Target, DNA-directed RNA polymerase subunit G from Desulfurococcus: MVEYECSISEIQQLRAPKVYRLKASCGSGLLIEVELHEEVVEQPRVDDTVVEVYVGGDREACLEKYFCAQGYIVSNTMLGGTYRTVISLHGLLVVIRSPGELGLKPMDKVYVGLTFKSKPG

Starting design, a 67-residue minibinder: GLKDMLEEVKRLAKERAKKYGKNDVKVSLSKRGRFIFEFGPGIMSFAPGVASKESVEIIVDLLIEHQ

The two are predicted to dock like this:
């Protein structure tokens, strides 16, 4: 079970209507981008929201999150010492940029779960 | 309650799936009150506070079109 606690840095409106890209920094050089539909997941406030991102094989752990989707690894590439992993959630993309290998292989089934929390204080 | 909402969500999902000629989108309610949508190997869930006709139709579209 892998969970990342991430600060949302940007929300980008995409060309597709009501689809946005949530960009978050999870520390240690790890960056996560998630495409979401605003009718399924309301856009969070950037300045005071933490997103917990679950990525793993445990279906039940994922289903306990605010949002959960099954996906599969589309690609896992390395460029300039940084790993880029792309996961498809039924056409909505998750991109993880990490300094180290995540051990996720193309065609692997994964579950991606999101939970949003307010920052302390 | 949540069970009444579940029956309406099931009805909406069934209606939307018919547009694709499908009758096998499953909807259930988790112990924490999340709606769980399944179609073949595909699964998506979200909190009931955002359940609407549009959100149900979007989930069904995503599950079926990207199978």
């Amino acid at each position: 079970m892998v969970e990342y606690e991430c600060s949302i840095s940007e929300i980008q409106q995409l060309r597709a209507p009501k689809v946005y890209r949530l960009k978050a920094s999870c520390g240690s050089g790890l960056l996560i981008e998630v495409e979401l539909h605003e009718e399924v997941v309301e856009q969070p406030r950037v300045d005071d929201t933490v997103v917990e991102v679950y990525v793993g094989g445990d279906r039940e752990a994922c289903l306990e999150k605010y949002f959960c989707a099954q996906g599969y690894i589309v690609s896992n590439t390395m460029l300039g010492g940084t790993y880029r992993t792309v996961i498809s959630l039924h056409g909505l993309l998750v991109v993880i940029r990490s300094p180290g290998e995540l051990g996720l292989k193309p065609m692997d089934k994964v579950y991606v779960g999101l939970t949003f929390k307010s920052k302390p204080g | 309650g949540l069970k009444d909402m579940l029956e309406e969500v099931k009805r909406l999902a069934k209606e939307r799936a018919k547009k694709y000629g499908k009758n096998d989108v499953k909807v259930s309610l988790s112990k924490r009150g999340r709606f769980i949508f399944e179609f073949g190997p595909g699964i998506m869930s979200f909190a009931p506070g955002v359940a609407s006709k549009e959100s149900v139709e979007i989930i069904v579209d995503l599950l079926i079109e990207h199978q």

The site centres on a target strand running through Y66, C68 and Q70, with which the binder's third strand and the following loop pair by backbone hydrogen bonds. On one side, the binder's second strand meets the target's helical residues R59 and L63. On the other, its second helix lies across target H37, E39, V40 and the H90 loop.

All structures here are computed, and every binding outcome is a prediction drawn from a modelled interface, not a measurement. Each mutant is made from and compared with the best design so far, and edits carry forward only where stated.

## Mutant 1: S52E

Binder S52, in the loop before the second helix, only grazes target E39. Replacing it with glutamate is predicted to impair binding. Binder S55 gains a hydrogen bond to the E39 backbone, but the new carboxylate sits near that of E39, and their repulsion probably outweighs the gain.

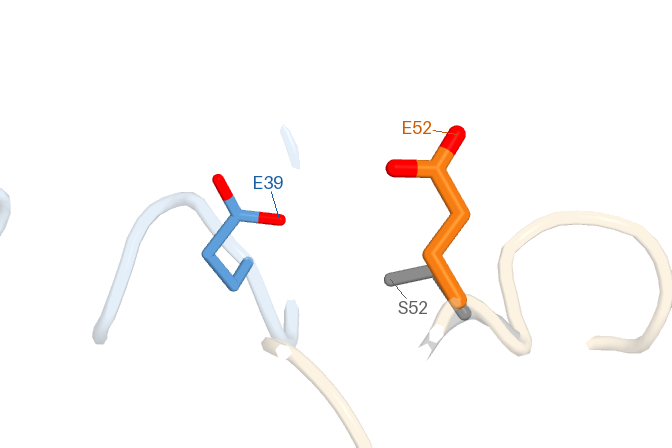
S52E beside target E39, with the old side chain gray, the new one orange and the target's residues blue. The close-ups each come from a single predicted structure, whose polar contacts are dashed; the discussion ignores those that don't recur across predictions.

## Mutant 2: L62S

This edit puts serine in place of L62, which reaches from the binder's second helix to target L92. Predicted binding is weaker. The serine hydrogen-bonds to the backbone of target H90 but gives up L92, suggesting that a polar bond is a poor substitute for the hydrophobic contact.

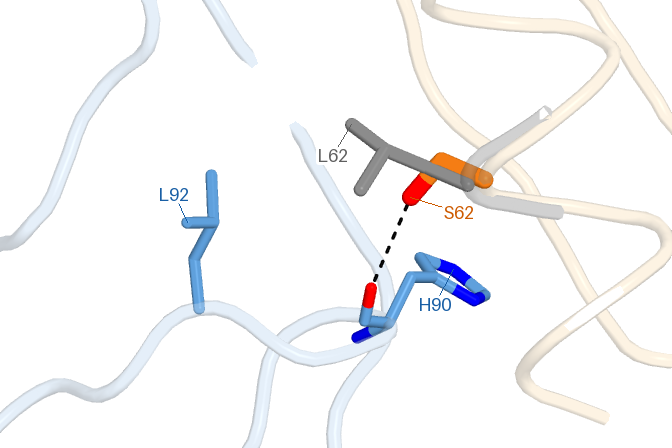
L62S with target H90 and L92.

## Mutant 3: G42H

G42, on the binder's third strand, has only marginal contact with target Q70 and H90. Histidine here weakens predicted binding. Its ring rests against H90, while neighbouring binder I43 loses its backbone hydrogen bond to that residue. The added side chain may push the strand out of position.

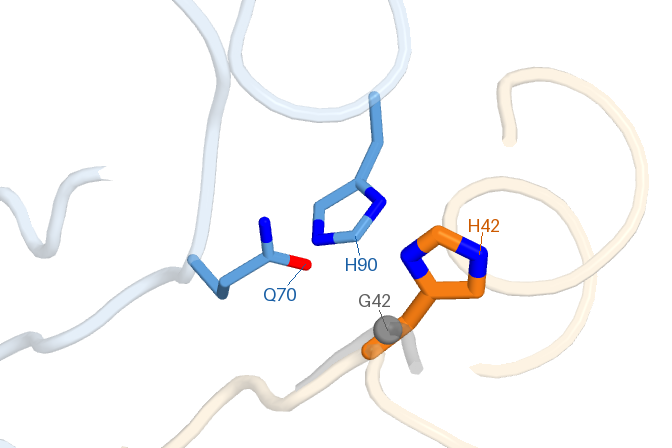
G42H with target Q70 and H90.

## Mutant 4: S55N

Asparagine replaces S55, which lies against target E39 from the binder's second helix. The edit is predicted to impair binding. N55 keeps the contact and adds a hydrogen bond to the E39 backbone, so the contacts alone do not explain the loss. Crowding is one possibility.

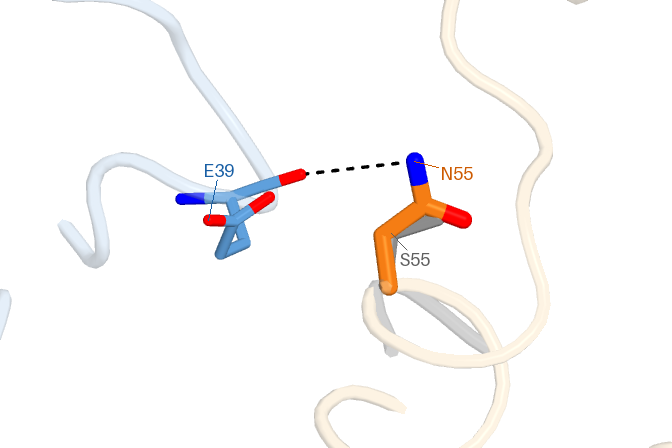
S55N beside target E39.

## Mutant 5: I36V/I58V

Two binder isoleucines become valines: I36, on the second strand, touches target L63, and I58, on the second helix, touches target H37, E39 and V40. Predicted binding is stronger, and both edits carry forward. The valines keep the same partners. Smaller branched side chains may fit more comfortably, but this mutant cannot apportion the gain between them.

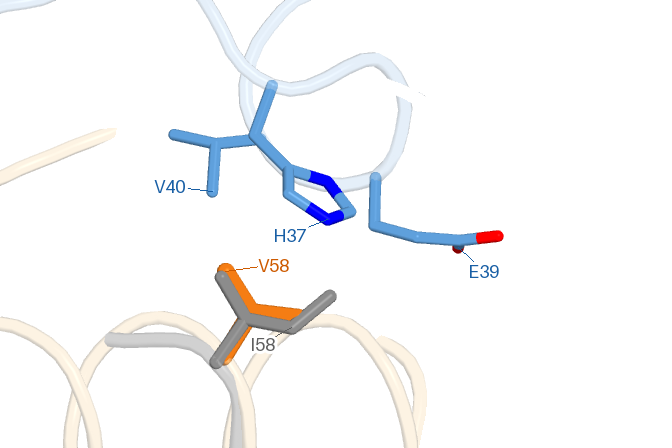
I58V, one of the paired edits, with target H37, E39 and V40.

## Mutant 6: I59W

I59, on the binder's second helix, contacts target V40. With tryptophan in its place, predicted binding is far weaker. The complex cannot be modelled reliably, so no new contacts can be assigned. The indole is plausibly too bulky for the space between helix and target.

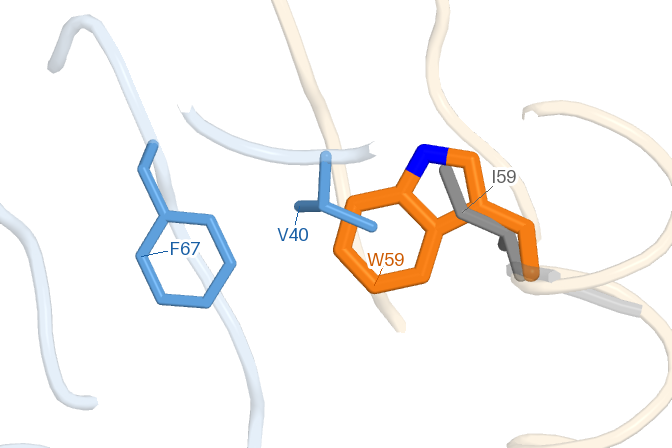
I59W with target V40 and F67.

## Mutant 7: S55N

Binder S55, still against target E39, is changed to asparagine in the design that now carries both valines. The edit again impairs predicted binding. N55 touches E39, this time without the extra hydrogen bond. A loss in both backgrounds suggests that the position suits the smaller serine.

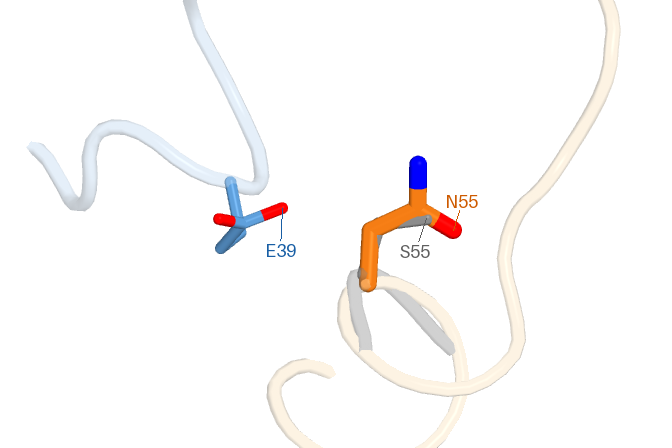
S55N and target E39.

## Mutant 8: I43L

I43, on the binder's third strand, contacts target L63, Q70 and Y111, and its backbone hydrogen-bonds to target Q70 and H90. Leucine is predicted to improve binding and joins the best design so far. Both hydrogen bonds persist, while the side chain trades its former partners for target R59. The two residues are the same size, so the gain probably reflects shape.

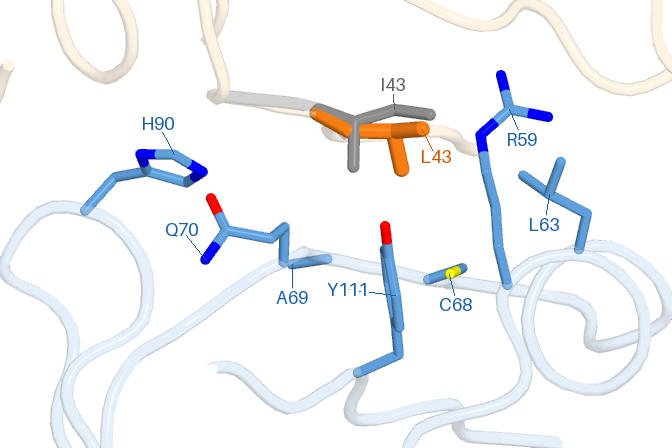
I43L amid target R59, L63, C68, A69, Q70, H90 and Y111.

## Mutant 9: G42Q

Glutamine replaces binder G42, which skims target Q70 and H90. Predicted binding falls sharply, although Q42 both lies against H90 and hydrogen-bonds to it. Together with the histidine result, this suggests that the strand needs glycine's small size or backbone freedom more than an added contact.

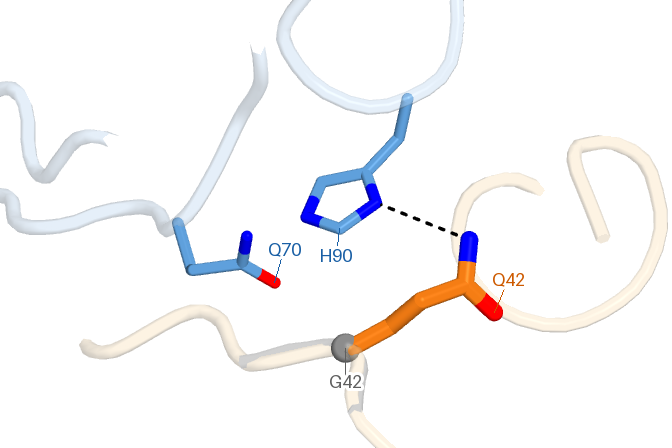
G42Q with target Q70 and H90.

## Mutant 10: V58I

Binder V58, touching target H37, E39 and V40, reverts to isoleucine. Predicted binding is essentially unchanged, and valine stays. I58 has the same partners, so the position appears to accept either residue. This hints that I36V mattered more in the earlier pair, though it is not tested alone.

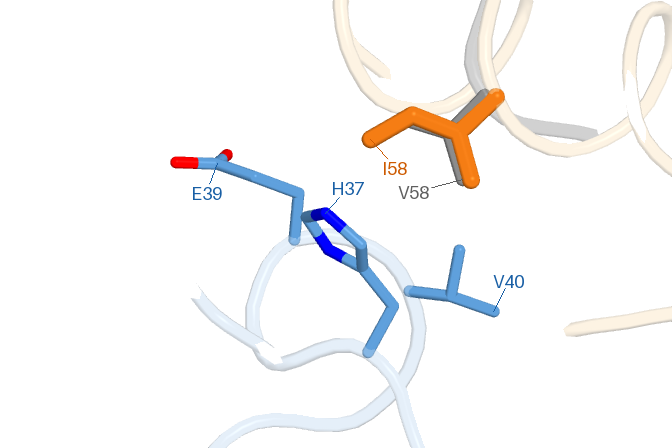
V58I with target H37, E39 and V40.

## Mutant 11: S55E

Here glutamate takes the place of binder S55, next to target E39. The edit is predicted to impair binding severely. E55 makes only glancing contact with E39, and binder E54 loses its own contact there. Charge repulsion, added to the greater bulk, probably drives this part of the helix away.

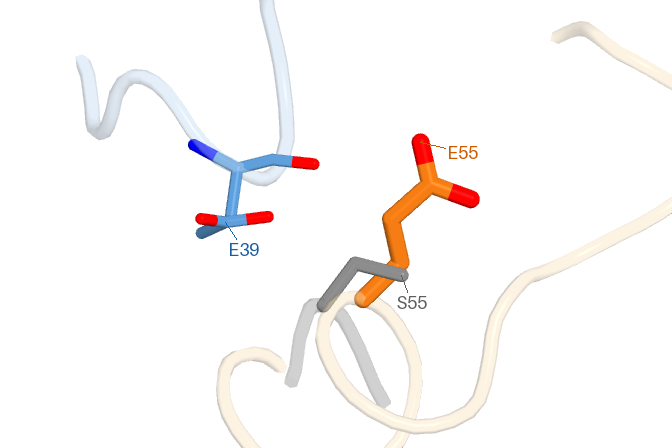
S55E beside target E39.

## Mutant 12: F46L

F46, on the binder's third strand, rests on target V40. Leucine makes predicted binding far stronger and is carried forward. L46 keeps the V40 contact while its surroundings rearrange: binder R34 now touches target Y66 and hydrogen-bonds to its backbone, binder L43 reaches target C68, and binder A47 loses its backbone bond to Y66. The smaller hydrophobic side chain may let the sheet settle more favorably against the target.

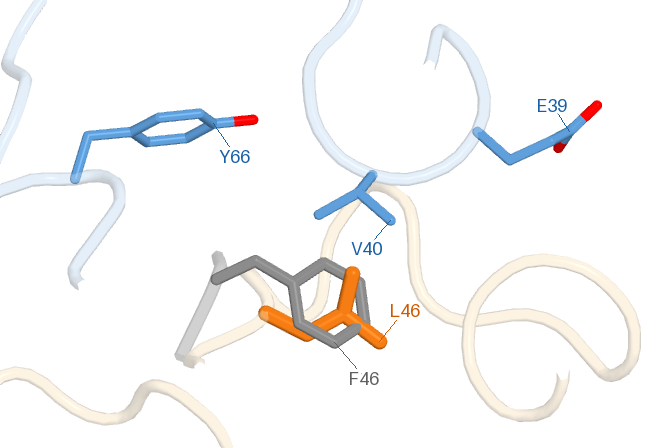
F46L with target E39, V40 and Y66.

## Mutant 13: L46K/V58L

Binder L46, on target V40, becomes lysine, and binder V58, now touching target H37 and V40, becomes leucine. Predicted binding is much weaker. K46 scarcely reaches target E39 and V40, and L58 keeps only H37. Binder M44 and V50 also lose target H90 and E42, respectively. A charge in a hydrophobic patch is a plausible cause, but the altered shape at position 58 may contribute.

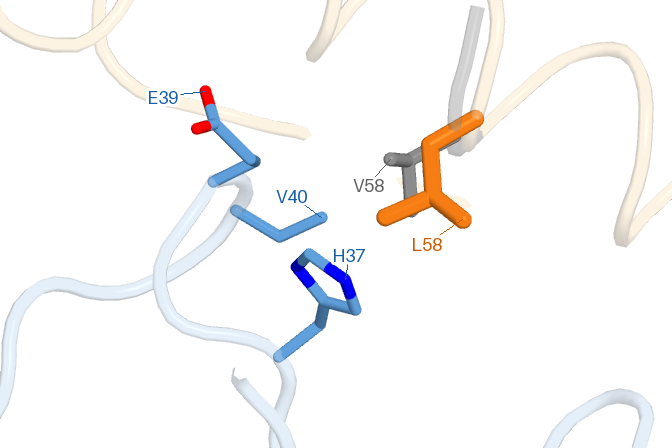
V58L, one of the paired edits, with target H37, E39 and V40.

## Mutant 14: V58I

Isoleucine again replaces binder V58, which contacts target H37 and V40, this time with L46 present. The prediction shows no appreciable change, so valine remains. I58 adds a contact with target E39, but the extra methyl group seems to bring neither benefit nor strain.

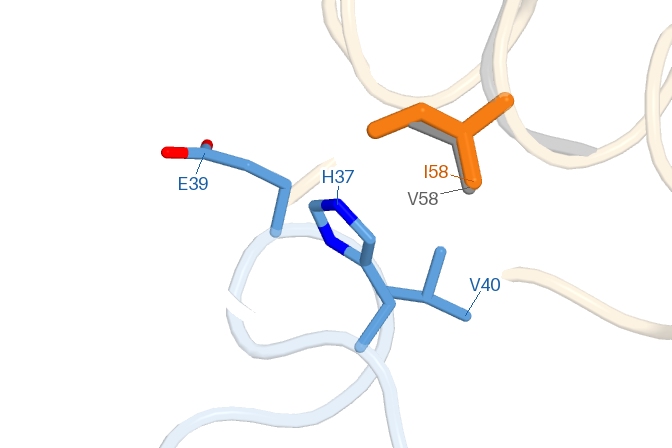
V58I beside target H37, E39 and V40.

## Mutant 15: R32K/R34K

Two binder arginines become lysines. R32, in a loop, forms a salt bridge with target E64, while R34, on the second strand, touches target K65 and Y66 and hydrogen-bonds to the Y66 backbone. Predicted binding holds level, and the arginines stay. The lysines touch the same residues without either polar bond, suggesting that those bonds contribute little overall.

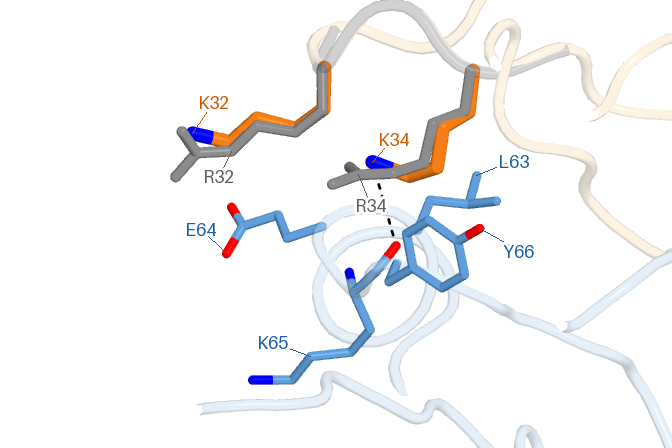
R32K/R34K with target L63, E64, K65 and Y66.

## Mutant 16: S55Y

Binder S55, against target E39, becomes tyrosine. A large loss of binding is predicted. Y55 still touches E39, but contacts shift elsewhere: binder R34 leaves target Y66 for the backbone of target E64, binder L43 loses target C68, and binder L46 gains target Y66 and F67. The ring probably forces the binder to reseat, consistent with limited room at this position.

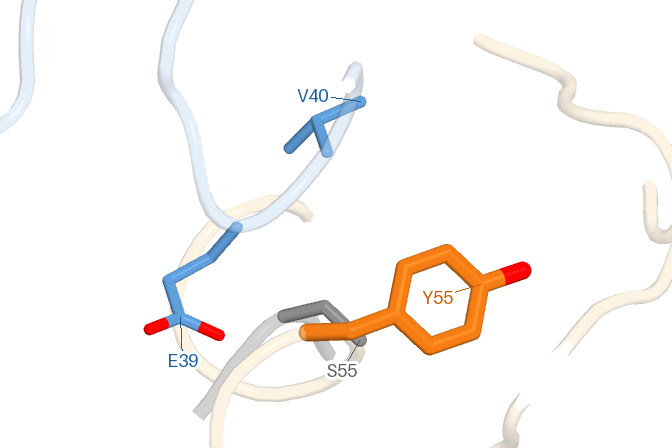
S55Y with target E39 and V40.

## Mutant 17: S45T

S45, on the binder's third strand, hydrogen-bonds to the backbone of target C68 through both its backbone and its side chain. Threonine leaves predicted binding about the same and is not kept. It preserves both bonds and adds nonpolar contact with C68, so the shared hydrogen bonding likely matters more than the methyl group.

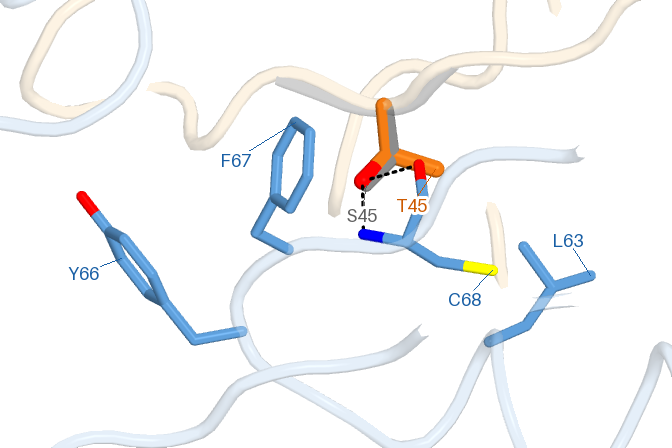
S45T with target L63, Y66, F67 and C68.

## Mutant 18: L63A/H66R

Near the end of the binder's second helix, L63 touches target H90, and H66 touches target H90 and G91. Changing them to alanine and arginine is predicted to impair binding. A63 hardly reaches H90 and R66 finds no lasting partner, although binder V58 gains target E39. Uncovering the H90 loop is the likely cost, and either edit or both could be responsible.

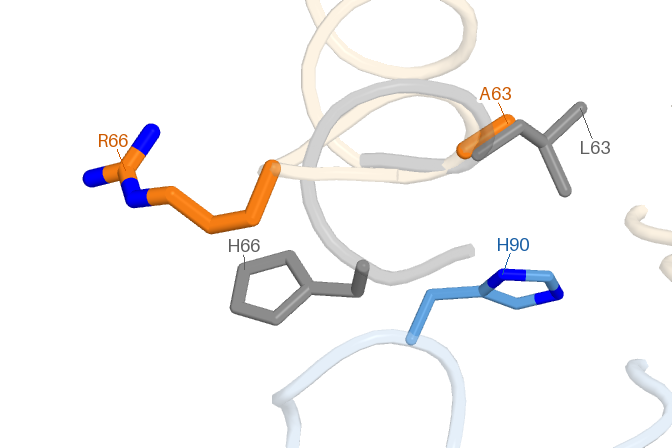
L63A/H66R near target H90, with the old binder superimposed on the new pose.

## Mutant 19: E54R

Binder E54, on the second helix, lies against target E39. Reversing its charge with arginine has little effect on predicted binding, and the edit is not adopted. R54 keeps the contact without forming a salt bridge, and binder V58 also reaches E39. Solvent exposure may blunt the effect of charge here.

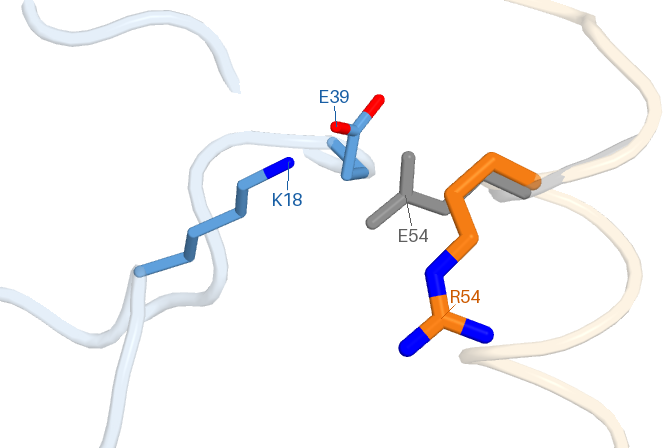
E54R with target K18 and E39.

## The best design

The best design overall is mutant 12, which carries I36V/I43L/F46L/I58V and is predicted to bind far more strongly than the starting design.

Final sequence: GLKDMLEEVKRLAKERAKKYGKNDVKVSLSKRGRFVFEFGPGLMSLAPGVASKESVEVIVDLLIEHQ

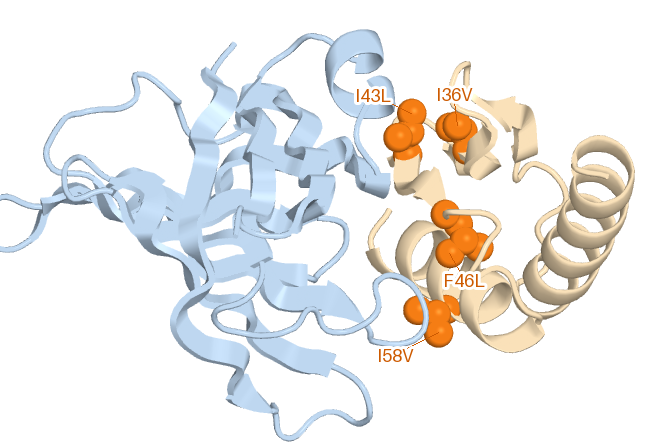
The whole final complex, with the target pale blue, the binder pale orange and side chains that differ from the start as orange spheres.

## What this target wants from a binder

The predictions favor a binder strand paired with the target backbone at C68 and Q70 and lined with medium-sized hydrophobic side chains. Binder L43 meets target R59 and C68, binder M44 covers target F67, A69 and H90, and binder L46 sits on target V40, where leucine does much better than phenylalanine. Position 42 is best left as glycine, and position 45 accepts serine or threonine. On the adjacent strand, binder V36 meets target L63, and binder E38, never varied, forms a salt bridge with target R59.

Along the binder's second helix, the favored residues are a small serine at 55, valine or isoleucine at 58, and isoleucine at 59, together facing target H37, E39 and V40. Binder L63 and H66 are worth keeping as a pair over the target's H90 loop. Leucine is preferred to serine at 62, although its contact with target L92 is absent from the final model. The binder's periphery is more tolerant, accepting lysines at 32 and 34 and either charge at 54.

The predictions disfavor added bulk at binder positions 42, 55 and 59, glutamate at 52 or 55 beside target E39, and the L46K/V58L combination. Across these mutants, a well-fitting side chain counts for more in predicted binding than an extra hydrogen bond.